Student: The target is a 2'-5' RNA ligase from Actinomycetes.

Target sequence: MSTPISHTPEPPVDDEDGEITLGVSITVPEPHASELTHWRVKIGDPLANLVEPHITLIPPTAIPVAQLSDVLDRLRWHAARHHDFTLHLRGTGTFRPISDVVFVAVSQGISACEILADDLRFGPLEVPLQFPYHPHVTVAHNVSEDYLDEAYEGLEGFRANLVVDQVAVHRQNDNGSWDRIATYPLAKGSLRNATSTR

Starting nanobody, numbered sequentially: QVQLVESGGGLVQAGGSLRLSCAASGSISRLYYMGWYRQAPGKQRELVAAITKVGLTNYGDFVKGRFTISRGNAKNTVYLQMNSLSVEDTAVYYCAANDNLWSDLGFQYWGQGTQVTVSS

Predicted starting complex, target first:
């Protein structure tokens, strides 16, 4: 006699099969996203067309699937408690020799990114950081030293001014690509300007 | 926890061929990016080849045409076929892996390395 199955509200949770991997980021807008993607293709980054240029807020983190809805609700709530802000990208940096990475540096908006990223590290997203948080846009990794140098030198004059008014949440697929599953707005900073004109 | 074990290194004559293997074990369900680096005495570590779970590849400039990276179908195993070897290819070859395609910090997991020595 098999055990009768009353349509259980949830499957058993007893292994890693019940996990989903999320990433949270600030998207680099056009035309800068295309410019940086062209550079990543030029230097041979195989991920250039799978992962858009971005600033990481929460690195890829596995969470129980059962917690997904609550995590998304909290991400929305936390994002709404931060005002939108201006962010400047200027020139290049590198994590070498510790990590073979070249990036476009954030020259303004660093503290706002740090505060936002820290606030988003809650519950199952509370991930030990390998290094102190440093907002950046990776443009070269897992490529030869010559390509790292090419990116470092070639983007040294890169400049972009952005308004950060939302965060993007991505889910990793089985093939390693990322789907954007949500965007959550930050609070409008123009409220302070509205009050000053009255 | 991920462990990477290289094999297939050794001594080979210039112009010869060698095939390296790297097997991953442990928490390996999400090893999306795997590859090979090498380090010769007195030199910095450099990319040889990398491959994604779906077969997208990247090679170091010095490699073009001589080496081929491939990945086993149902296994987290990568291979490096090395042809037309020269003395300049003498190095310790390291397997490396990353559990996602997002990583801003490069490869997370590294093997112990396997010695390749090319004699003239």
């Amino acid at each position: 006699m098999s055990t009768p199955i009353s349509h259980t509200p949830e499957p058993p949770v007893d292994d890693e099969d019940g996990e989903i991997t999320l990433g949270v980021s600030i998207t680099v807008p056009e035309p800068h996203a295309s410019e940086l993607t062209h550079w990543r293709v030029k230097i041979g980054d195989p991920l250039a067309n799978l992962v858009e240029p971005h600033i990481t807020l929460i690195p890829p983190t596995a969470i129980p699937v059962a917690q997904l809805s609550d995590v998304l609700d909290r991400l929305r709530w936390h994002a709404a408690r931060h005002h939108d802000f201006t962010l400047h990208l200027r020139g290049t940096g590198t994590f070498r020799p510790i990590s073979d990475v070249v990036f476009v540096a954030v020259s303004q908006g660093i503290s706002a990114c740090e505060i936002l990223a820290d606030d988003l590290r809650f519950g199952p997203l509370e991930v030990p950081l390998q290094f102190p948080y440093h907002p950046h846009v990776t443009v070269a990794h897992n490529v030869s030293e010559d390509y790292l140098d090419e990116a470092y030198e070639g983007l040294e004059g890169f400049r972009a001014n952005l308004v950060v008014d939302q965060v993007a949440v991505h889910r990793q697929n089985d093939n390693g690509s990322w789907d954007r599953i949500a965007t959550y707005p930050l609070a409008k900073g123009s409220l302070r300007n509205a009050t000053s004109t009255r | 926890q991920v462990q990477l074990v290289e094999s297939g290194g050794g001594l080979v004559q210039a112009g010869g061929s060698l095939r390296l293997s790297c097997a991953a074990s442990g928490s390996i369900s999400r090893l999306y990016y795997m590859g090979w680096y090498r380090q010769a005495p007195g030199k910095q570590r450099e990319l040889v080849a990398a491959i994604t779970k779906v077969g997208l590849t990247n090679y170091g400039d010095f490699v073009k045409g001589r080496f081929t990276i491939s990945r086993g179908n149902a296994k987290n195993t990568v291979y490096l076929q090395m042809n037309s070897l020269s003395v300049e290819d003498t190095a310790v070859y390291y397997c490396a892996a990353n559990d996602n395609l997002w990583s801003d910090l490069g490869f997370q997991y590294w093997g112990q390395g396997t010695q390749v020595t090319v004699s003239s």

All structures and binding effects here are computed, not measured.

Does the variant with valine 54 to asparagine, tryptophan 102 to tyrosine and leucine 105 to threonine enhance binding?

Tutor: No, it reduces predicted binding. In the parent, Trp102 lies against target residues including Gly23, Ser25, His170 and Trp178, and hydrogen bonds to His54 and Thr56. Binder Leu105 meets target Phe95 and Phe131, and binder Val54 meets target Asn175. Shrinking the two CDR3 side chains may cost packing, but the variant has no reliable pose to confirm this.

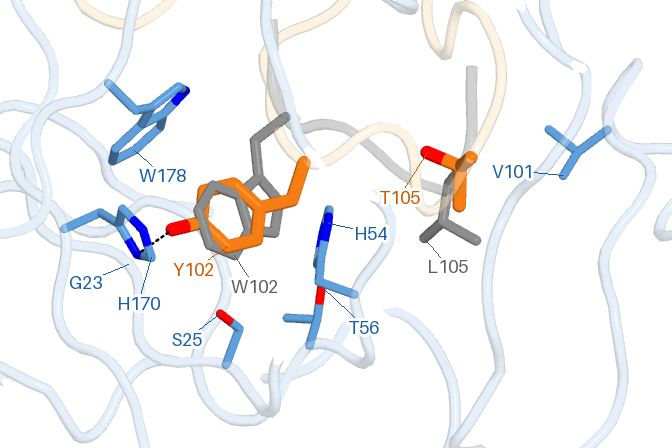
Tryptophan 102 to tyrosine and leucine 105 to threonine, with old side chains gray, new ones orange, and target residues including His54 and Trp178 blue. Here and below, any dashes link polar atoms that lie close in one sampled model; the text follows the consensus of the predictions, so the two can differ.

Student: Do arginine 30 to aspartate, tyrosine 32 to phenylalanine and lysine 53 to glutamate tend to improve or spoil binding?

Tutor: They tend to spoil it in the prediction. The parent's Arg30 hydrogen bonds to target Thr21, its Tyr32 rests on target Gln172 and Asp174 through Gly176, and its Lys53 grazes Asp174. Reversing two positive charges may suit this partly acidic surface poorly, though the new contacts are uncertain.

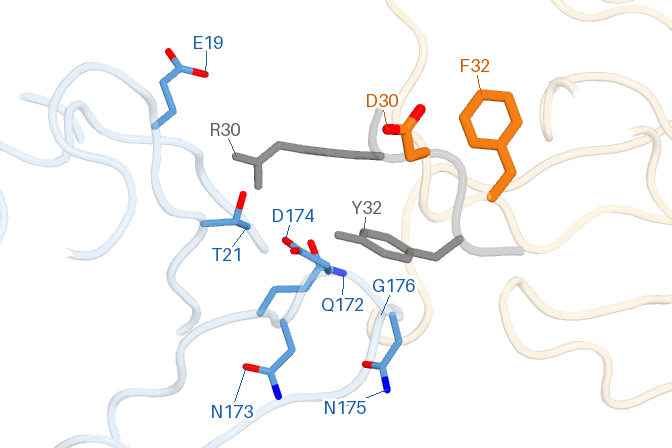
Tyrosine 32 to phenylalanine and arginine 30 to aspartate, with target Glu19, Thr21 and Asp174.

Student: Is binding enhanced by tyrosine 33 to aspartate, asparagine 58 to serine and phenylalanine 107 to proline?

Tutor: No, predicted binding is diminished. The parent's Tyr33 and Phe107 lean on target Asn142, while its Asn58 hydrogen bonds to the target backbone at Gly44 and Asn142. The variant cannot be placed confidently, but all three mutations may undermine the same patch.

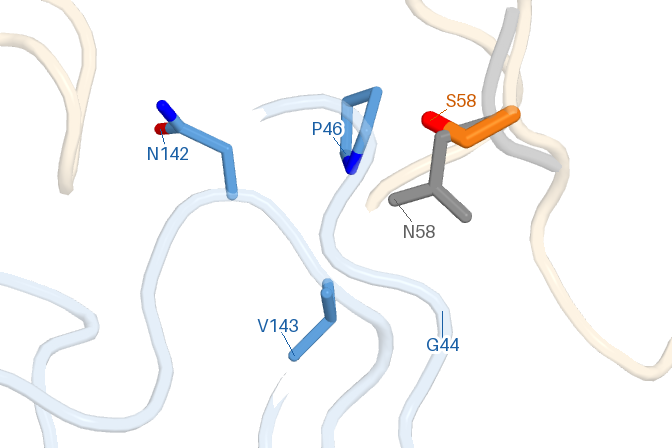
Asparagine 58 to serine, overlaid on the parent's pose, with target Gly44, Pro46 and Asn142.

Student: Do threonine 52 to isoleucine and valine 54 to isoleucine confer improved recognition?

Tutor: Yes, predicted recognition improves greatly, and this becomes the parent. In CDR2, Thr52 only brushes target Leu47, whereas Ile52 packs against it, a plausible hydrophobic gain. Ile54 trades valine's contact with target Asn175 for a light touch on Leu50. CDR3 also adjusts: Ser103 gains a hydrogen bond to target Arg40 and the Trp102 backbone one to target His54, while Leu105 loses target Ser99 and Phe131. Neither mutation can take sole credit.

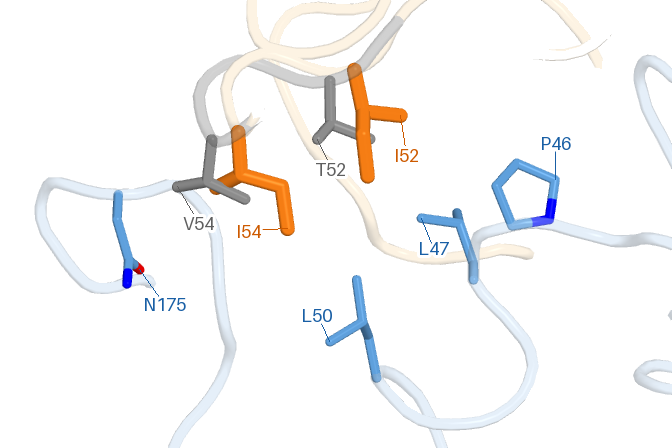
Threonine 52 and valine 54 to isoleucine, with target Pro46, Leu47, Leu50 and Asn175.

Student: Choose one label for isoleucine 52 to valine with glycine 106 to tryptophan: beneficial, detrimental, or neutral.

Tutor: Strongly detrimental, as predicted. Valine shortens the side chain that meets target Leu47. Binder Gly106 makes a backbone hydrogen bond to target Ser99, where there may be no room for an indole. Without a dependable pose, both remain possible causes.

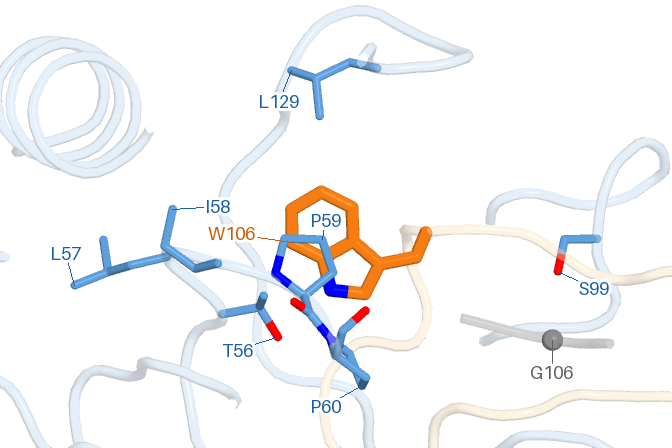
Glycine 106 to tryptophan, overlaid on the parent's pose, with target Ile58, Pro59 and Ser99.

Student: Does the variant with leucine 101 to phenylalanine and tryptophan 102 to leucine enhance binding?

Tutor: No, it sharply reduces predicted binding, and no clear arrangement emerges. The parent's Leu101 sits against target Leu47 and Gly176, where a ring may fit badly. Leucine at binder position 102 offers neither tryptophan's broad face nor a side-chain hydrogen bond to target Thr56.

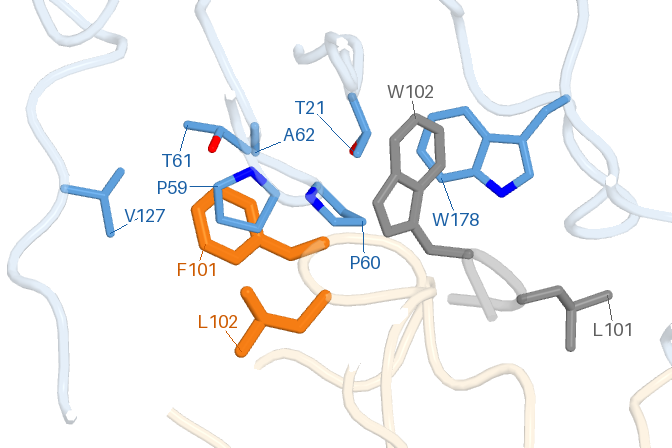
Tryptophan 102 to leucine and leucine 101 to phenylalanine, overlaid on the parent's pose, with target Pro59, Pro60 and Trp178.

Student: Do asparagine 58 to phenylalanine and glycine 106 to lysine tend to improve or spoil binding?

Tutor: They are expected to spoil it badly. Phenylalanine cannot reproduce the hydrogen bond from binder Asn58 to the backbone of target Asn142, and lysine adds bulk and charge where the binder approaches target Ser99. This is inference from the parent, since the variant's placement is unresolved.

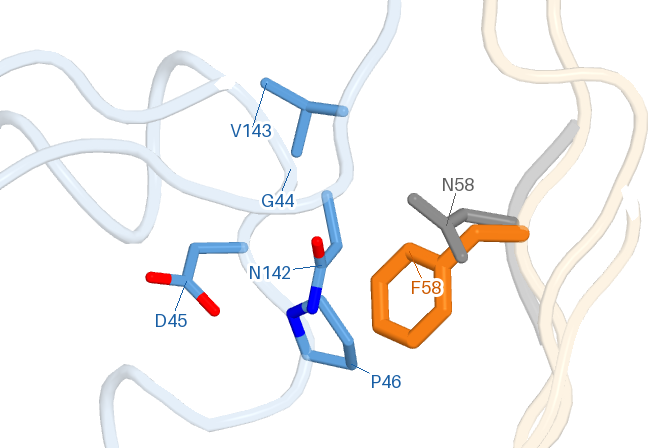
Asparagine 58 to phenylalanine, overlaid on the parent's pose, with target Gly44, Pro46 and Asn142.

Student: Is binding enhanced by asparagine 58 to aspartate, asparagine 100 to isoleucine and serine 103 to asparagine?

Tutor: No, computed binding is much diminished, with no trustworthy pose. Aspartate lacks the amide donor that may hold the backbone of target Asn142. Binder Asn100 rests on target Pro60, and binder Ser103 sits among target Arg40, Leu47 and Val51, where a larger side chain could be crowded.

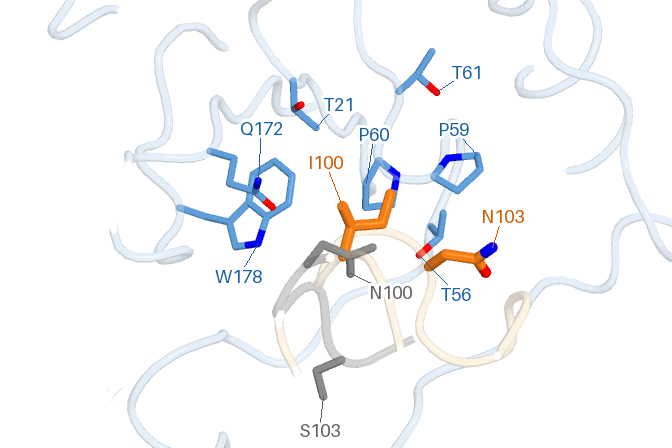
Serine 103 to asparagine and asparagine 100 to isoleucine, overlaid on the parent's pose, with target Thr56, Pro60 and Trp178.

Student: Do isoleucine 54 to glutamate and serine 103 to alanine confer improved recognition?

Tutor: Yes, modelled recognition improves, and both are carried forward. Binder Ala103 gives up the hydrogen bond to target Arg40 but stays against Leu47 and Val51, nonpolar neighbours that should suit a methyl group. Binder Glu54 skims target Asn175 instead of Leu50, suggesting a peripheral position. Framework Tyr37 also gains a hydrogen bond to target Asp100. These contacts do not settle which mutation helps.

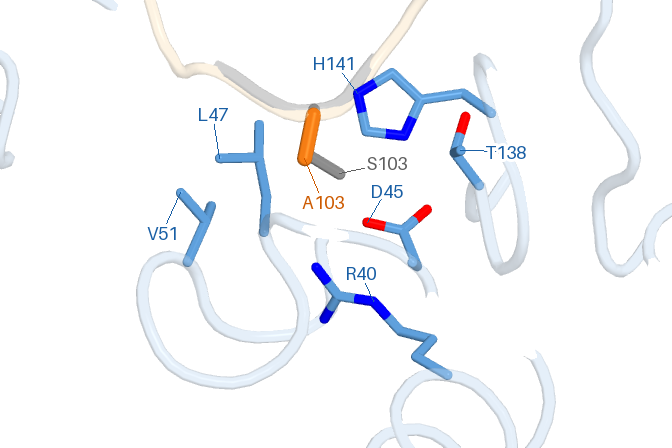
Serine 103 to alanine, with target Arg40, Leu47 and Val51.

Student: Choose one label for tyrosine 32 to phenylalanine with tyrosine 33 to glutamate: beneficial, detrimental, or neutral.

Tutor: Detrimental, by prediction. The parent's Tyr32 now hydrogen bonds to the backbone of target Asp174. Phe32, lacking the hydroxyl, loses that bond and most of the packing, keeping only target Gly176. Binder Glu33 exchanges packing against target Pro46 and Asn142 for a hydrogen bond to His141. CDR3 contacts shift too, with Asp104 losing its bond to target His136, so the hydroxyl is only one suspect.

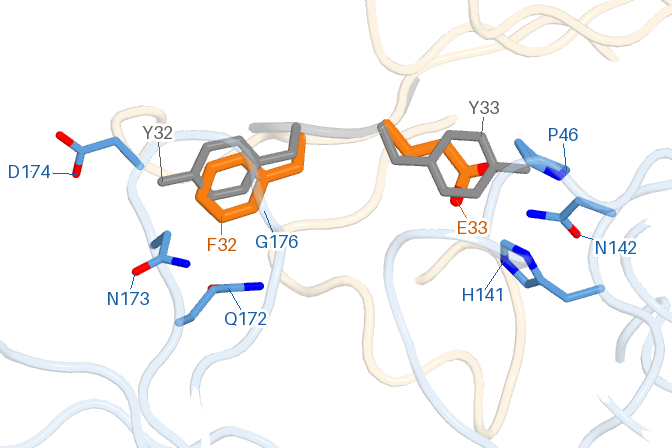
Tyrosine 32 to phenylalanine and tyrosine 33 to glutamate, with target His141, Asp174 and Gly176.

Student: Does the variant with isoleucine 52 to tryptophan, aspartate 104 to serine and leucine 105 to phenylalanine enhance binding?

Tutor: No, it greatly reduces predicted binding and leaves the pose uncertain. The parent's Asp104 hydrogen bonds to target Thr56 and His136, which serine may be too short to bridge. Tryptophan might overfill the space beside target Pro46 and Leu47. The effect of phenylalanine, replacing a leucine that again touches target Phe95 and Phe131, cannot be separated.

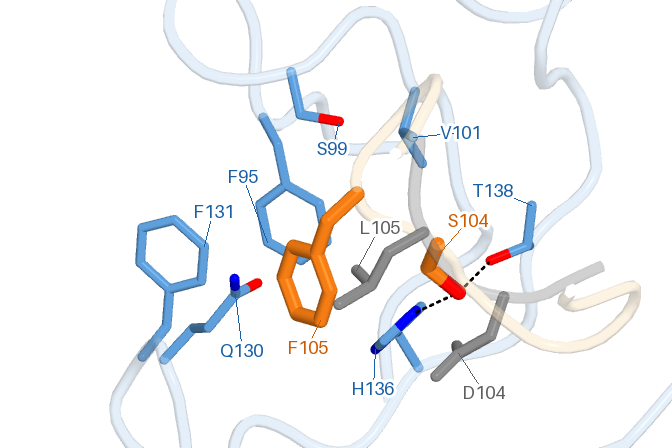
Leucine 105 to phenylalanine and aspartate 104 to serine, with target Phe95, Phe131 and His136.

Student: Do aspartate 104 to leucine and leucine 105 to phenylalanine tend to improve or spoil binding?

Tutor: They are predicted to spoil it severely, again without a reliable pose. A leucine side chain cannot hydrogen bond to target Thr56 or His136. Losing the binder's carboxylate could explain both this variant and the previous one, but they also share Phe105.

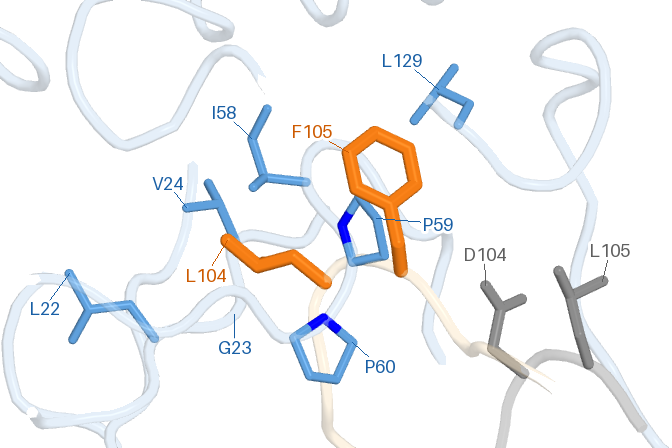
Aspartate 104 to leucine and leucine 105 to phenylalanine, overlaid on the parent's pose, with target Gly23, Ile58 and Pro60.

Student: Is binding enhanced by tyrosine 32 to arginine and lysine 53 to glycine?

Tutor: No, expected binding is greatly diminished. Binder Arg32 keeps the hydrogen bond to target Asp174 and contact with Gly176, but loses the packing along Gln172, Asp174 and Asn175. Binder Gly53 makes no lasting contact, and binder Tyr33 leaves target Pro46. The hydrogen bond alone may be insufficient, though glycine could also loosen CDR2.

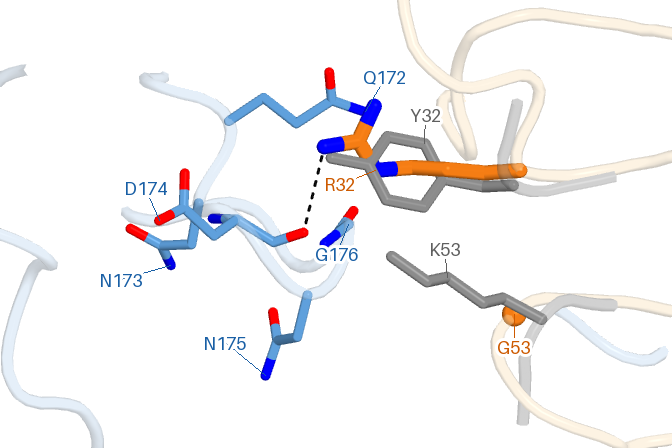
Tyrosine 32 to arginine and lysine 53 to glycine, with target Gln172 through Gly176.

Student: Do tyrosine 32 to glutamine, isoleucine 52 to tryptophan and aspartate 99 to phenylalanine confer improved recognition?

Tutor: No, predicted recognition worsens greatly. The variant removes the ring lying along target Asp174 and Asn175 and adds bulk beside target Pro46 and Leu47. Either could hurt. Binder Asp99 only grazes target Gln172, and with the new pose undetermined, its role is unclear.

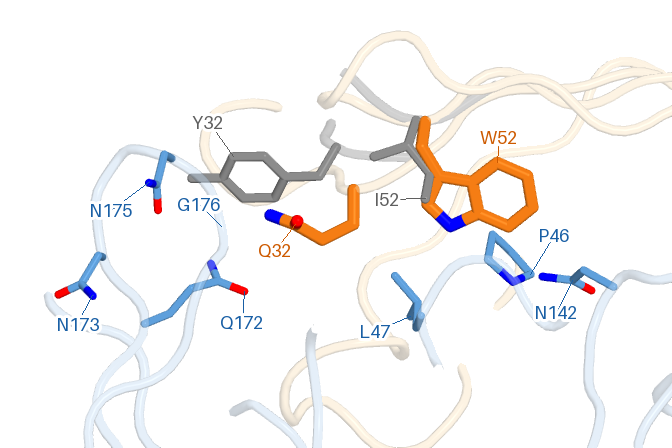
Tyrosine 32 to glutamine and isoleucine 52 to tryptophan, overlaid on the parent's pose, with target Pro46, Leu47 and Gln172.

Student: Choose one label for tyrosine 33 to glutamate, lysine 53 to arginine and leucine 105 to tryptophan: beneficial, detrimental, or neutral.

Tutor: Beneficial in the prediction, so this becomes the parent. Binder Trp105 keeps target Phe95 and Phe131 and also reaches Ser99 and His136, so a broad ring seems to suit this aromatic patch. Binder Glu33 replaces tyrosine's packing with hydrogen bonds to target His141 and Asn142, while binder Arg53 brushes target Leu50 instead of Asp174. The binder also gains backbone hydrogen bonds from Ala103 to target Thr138 and from Gln108 to target Gln130. Glu33 appears in a poorer variant alongside Phe32, so its own contribution is uncertain.

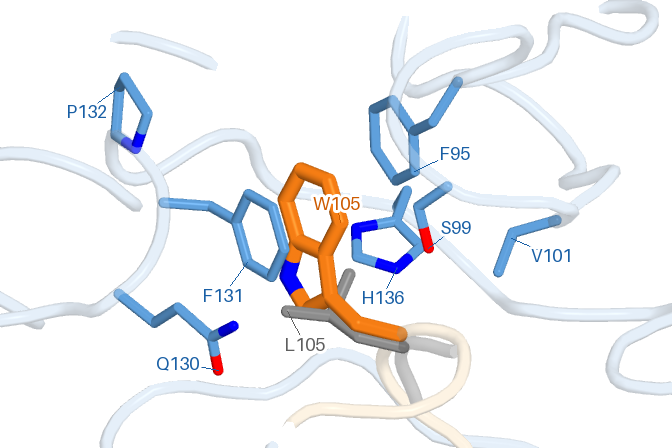
Leucine 105 to tryptophan, with target Phe95, Ser99, Phe131 and His136.

Student: Does the variant with asparagine 98 to leucine and phenylalanine 107 to leucine enhance binding?

Tutor: No, it strongly reduces predicted binding and cannot be placed with confidence. The parent's Phe107 rests on target Asn142, which its Asn98 hardly reaches. These modest contacts do not explain so large a drop; the residues may help shape CDR3.

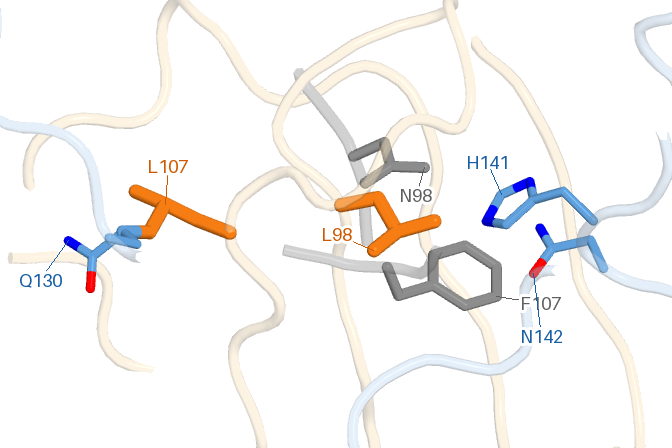
Asparagine 98 and phenylalanine 107 to leucine, with target Gln130, His141 and Asn142.

Student: Which design is best overall?

Tutor: The one carrying Glu33, Ile52, Arg53, Glu54, Ala103 and Trp105. It is predicted to bind far better than the start, with a confidently modelled interface.

Final sequence: QVQLVESGGGLVQAGGSLRLSCAASGSISRLYEMGWYRQAPGKQRELVAAIIREGLTNYGDFVKGRFTISRGNAKNTVYLQMNSLSVEDTAVYYCAANDNLWADWGFQYWGQGTQVTVSS

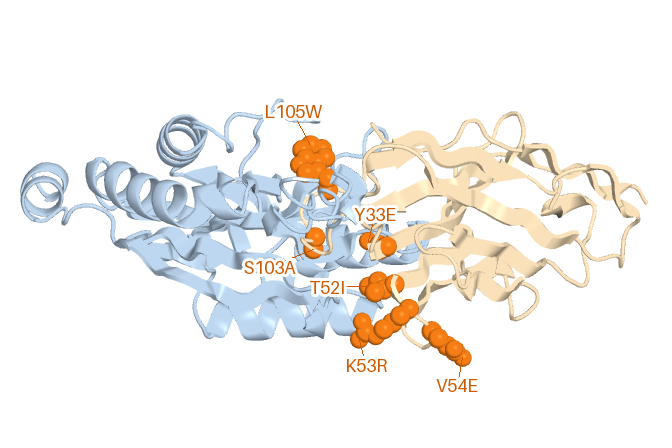
The final complex, with the target pale blue, the binder pale orange and side chains that differ from the start as orange spheres.

Student: What does this target want from a binder?

Tutor: The predictions favor an interface carried by CDR3. They favor tryptophan at 102 for packing and hydrogen bonds around target His54 and Thr56, a small side chain at 103 beside target Leu47, aspartate at 104 to bond with target Thr56 and His136, tryptophan at 105 against target Phe95 and Phe131, and glycine at 106 near target Ser99.

Around that core, they favor the ring and hydroxyl of binder Tyr32 at target Asp174, a medium hydrophobic side chain like Ile52 at target Leu47, and the amide of binder Asn58 at target Asn142. Binder position 33 can accept glutamate, while 53 and 54 make little contact.

They disfavor variants that shrink binder Trp102, replace Tyr32, Asn58, Asp104 or Phe107, or add large side chains at 52 or 106. Because every variant combines mutations, each preference for a single position remains an inference.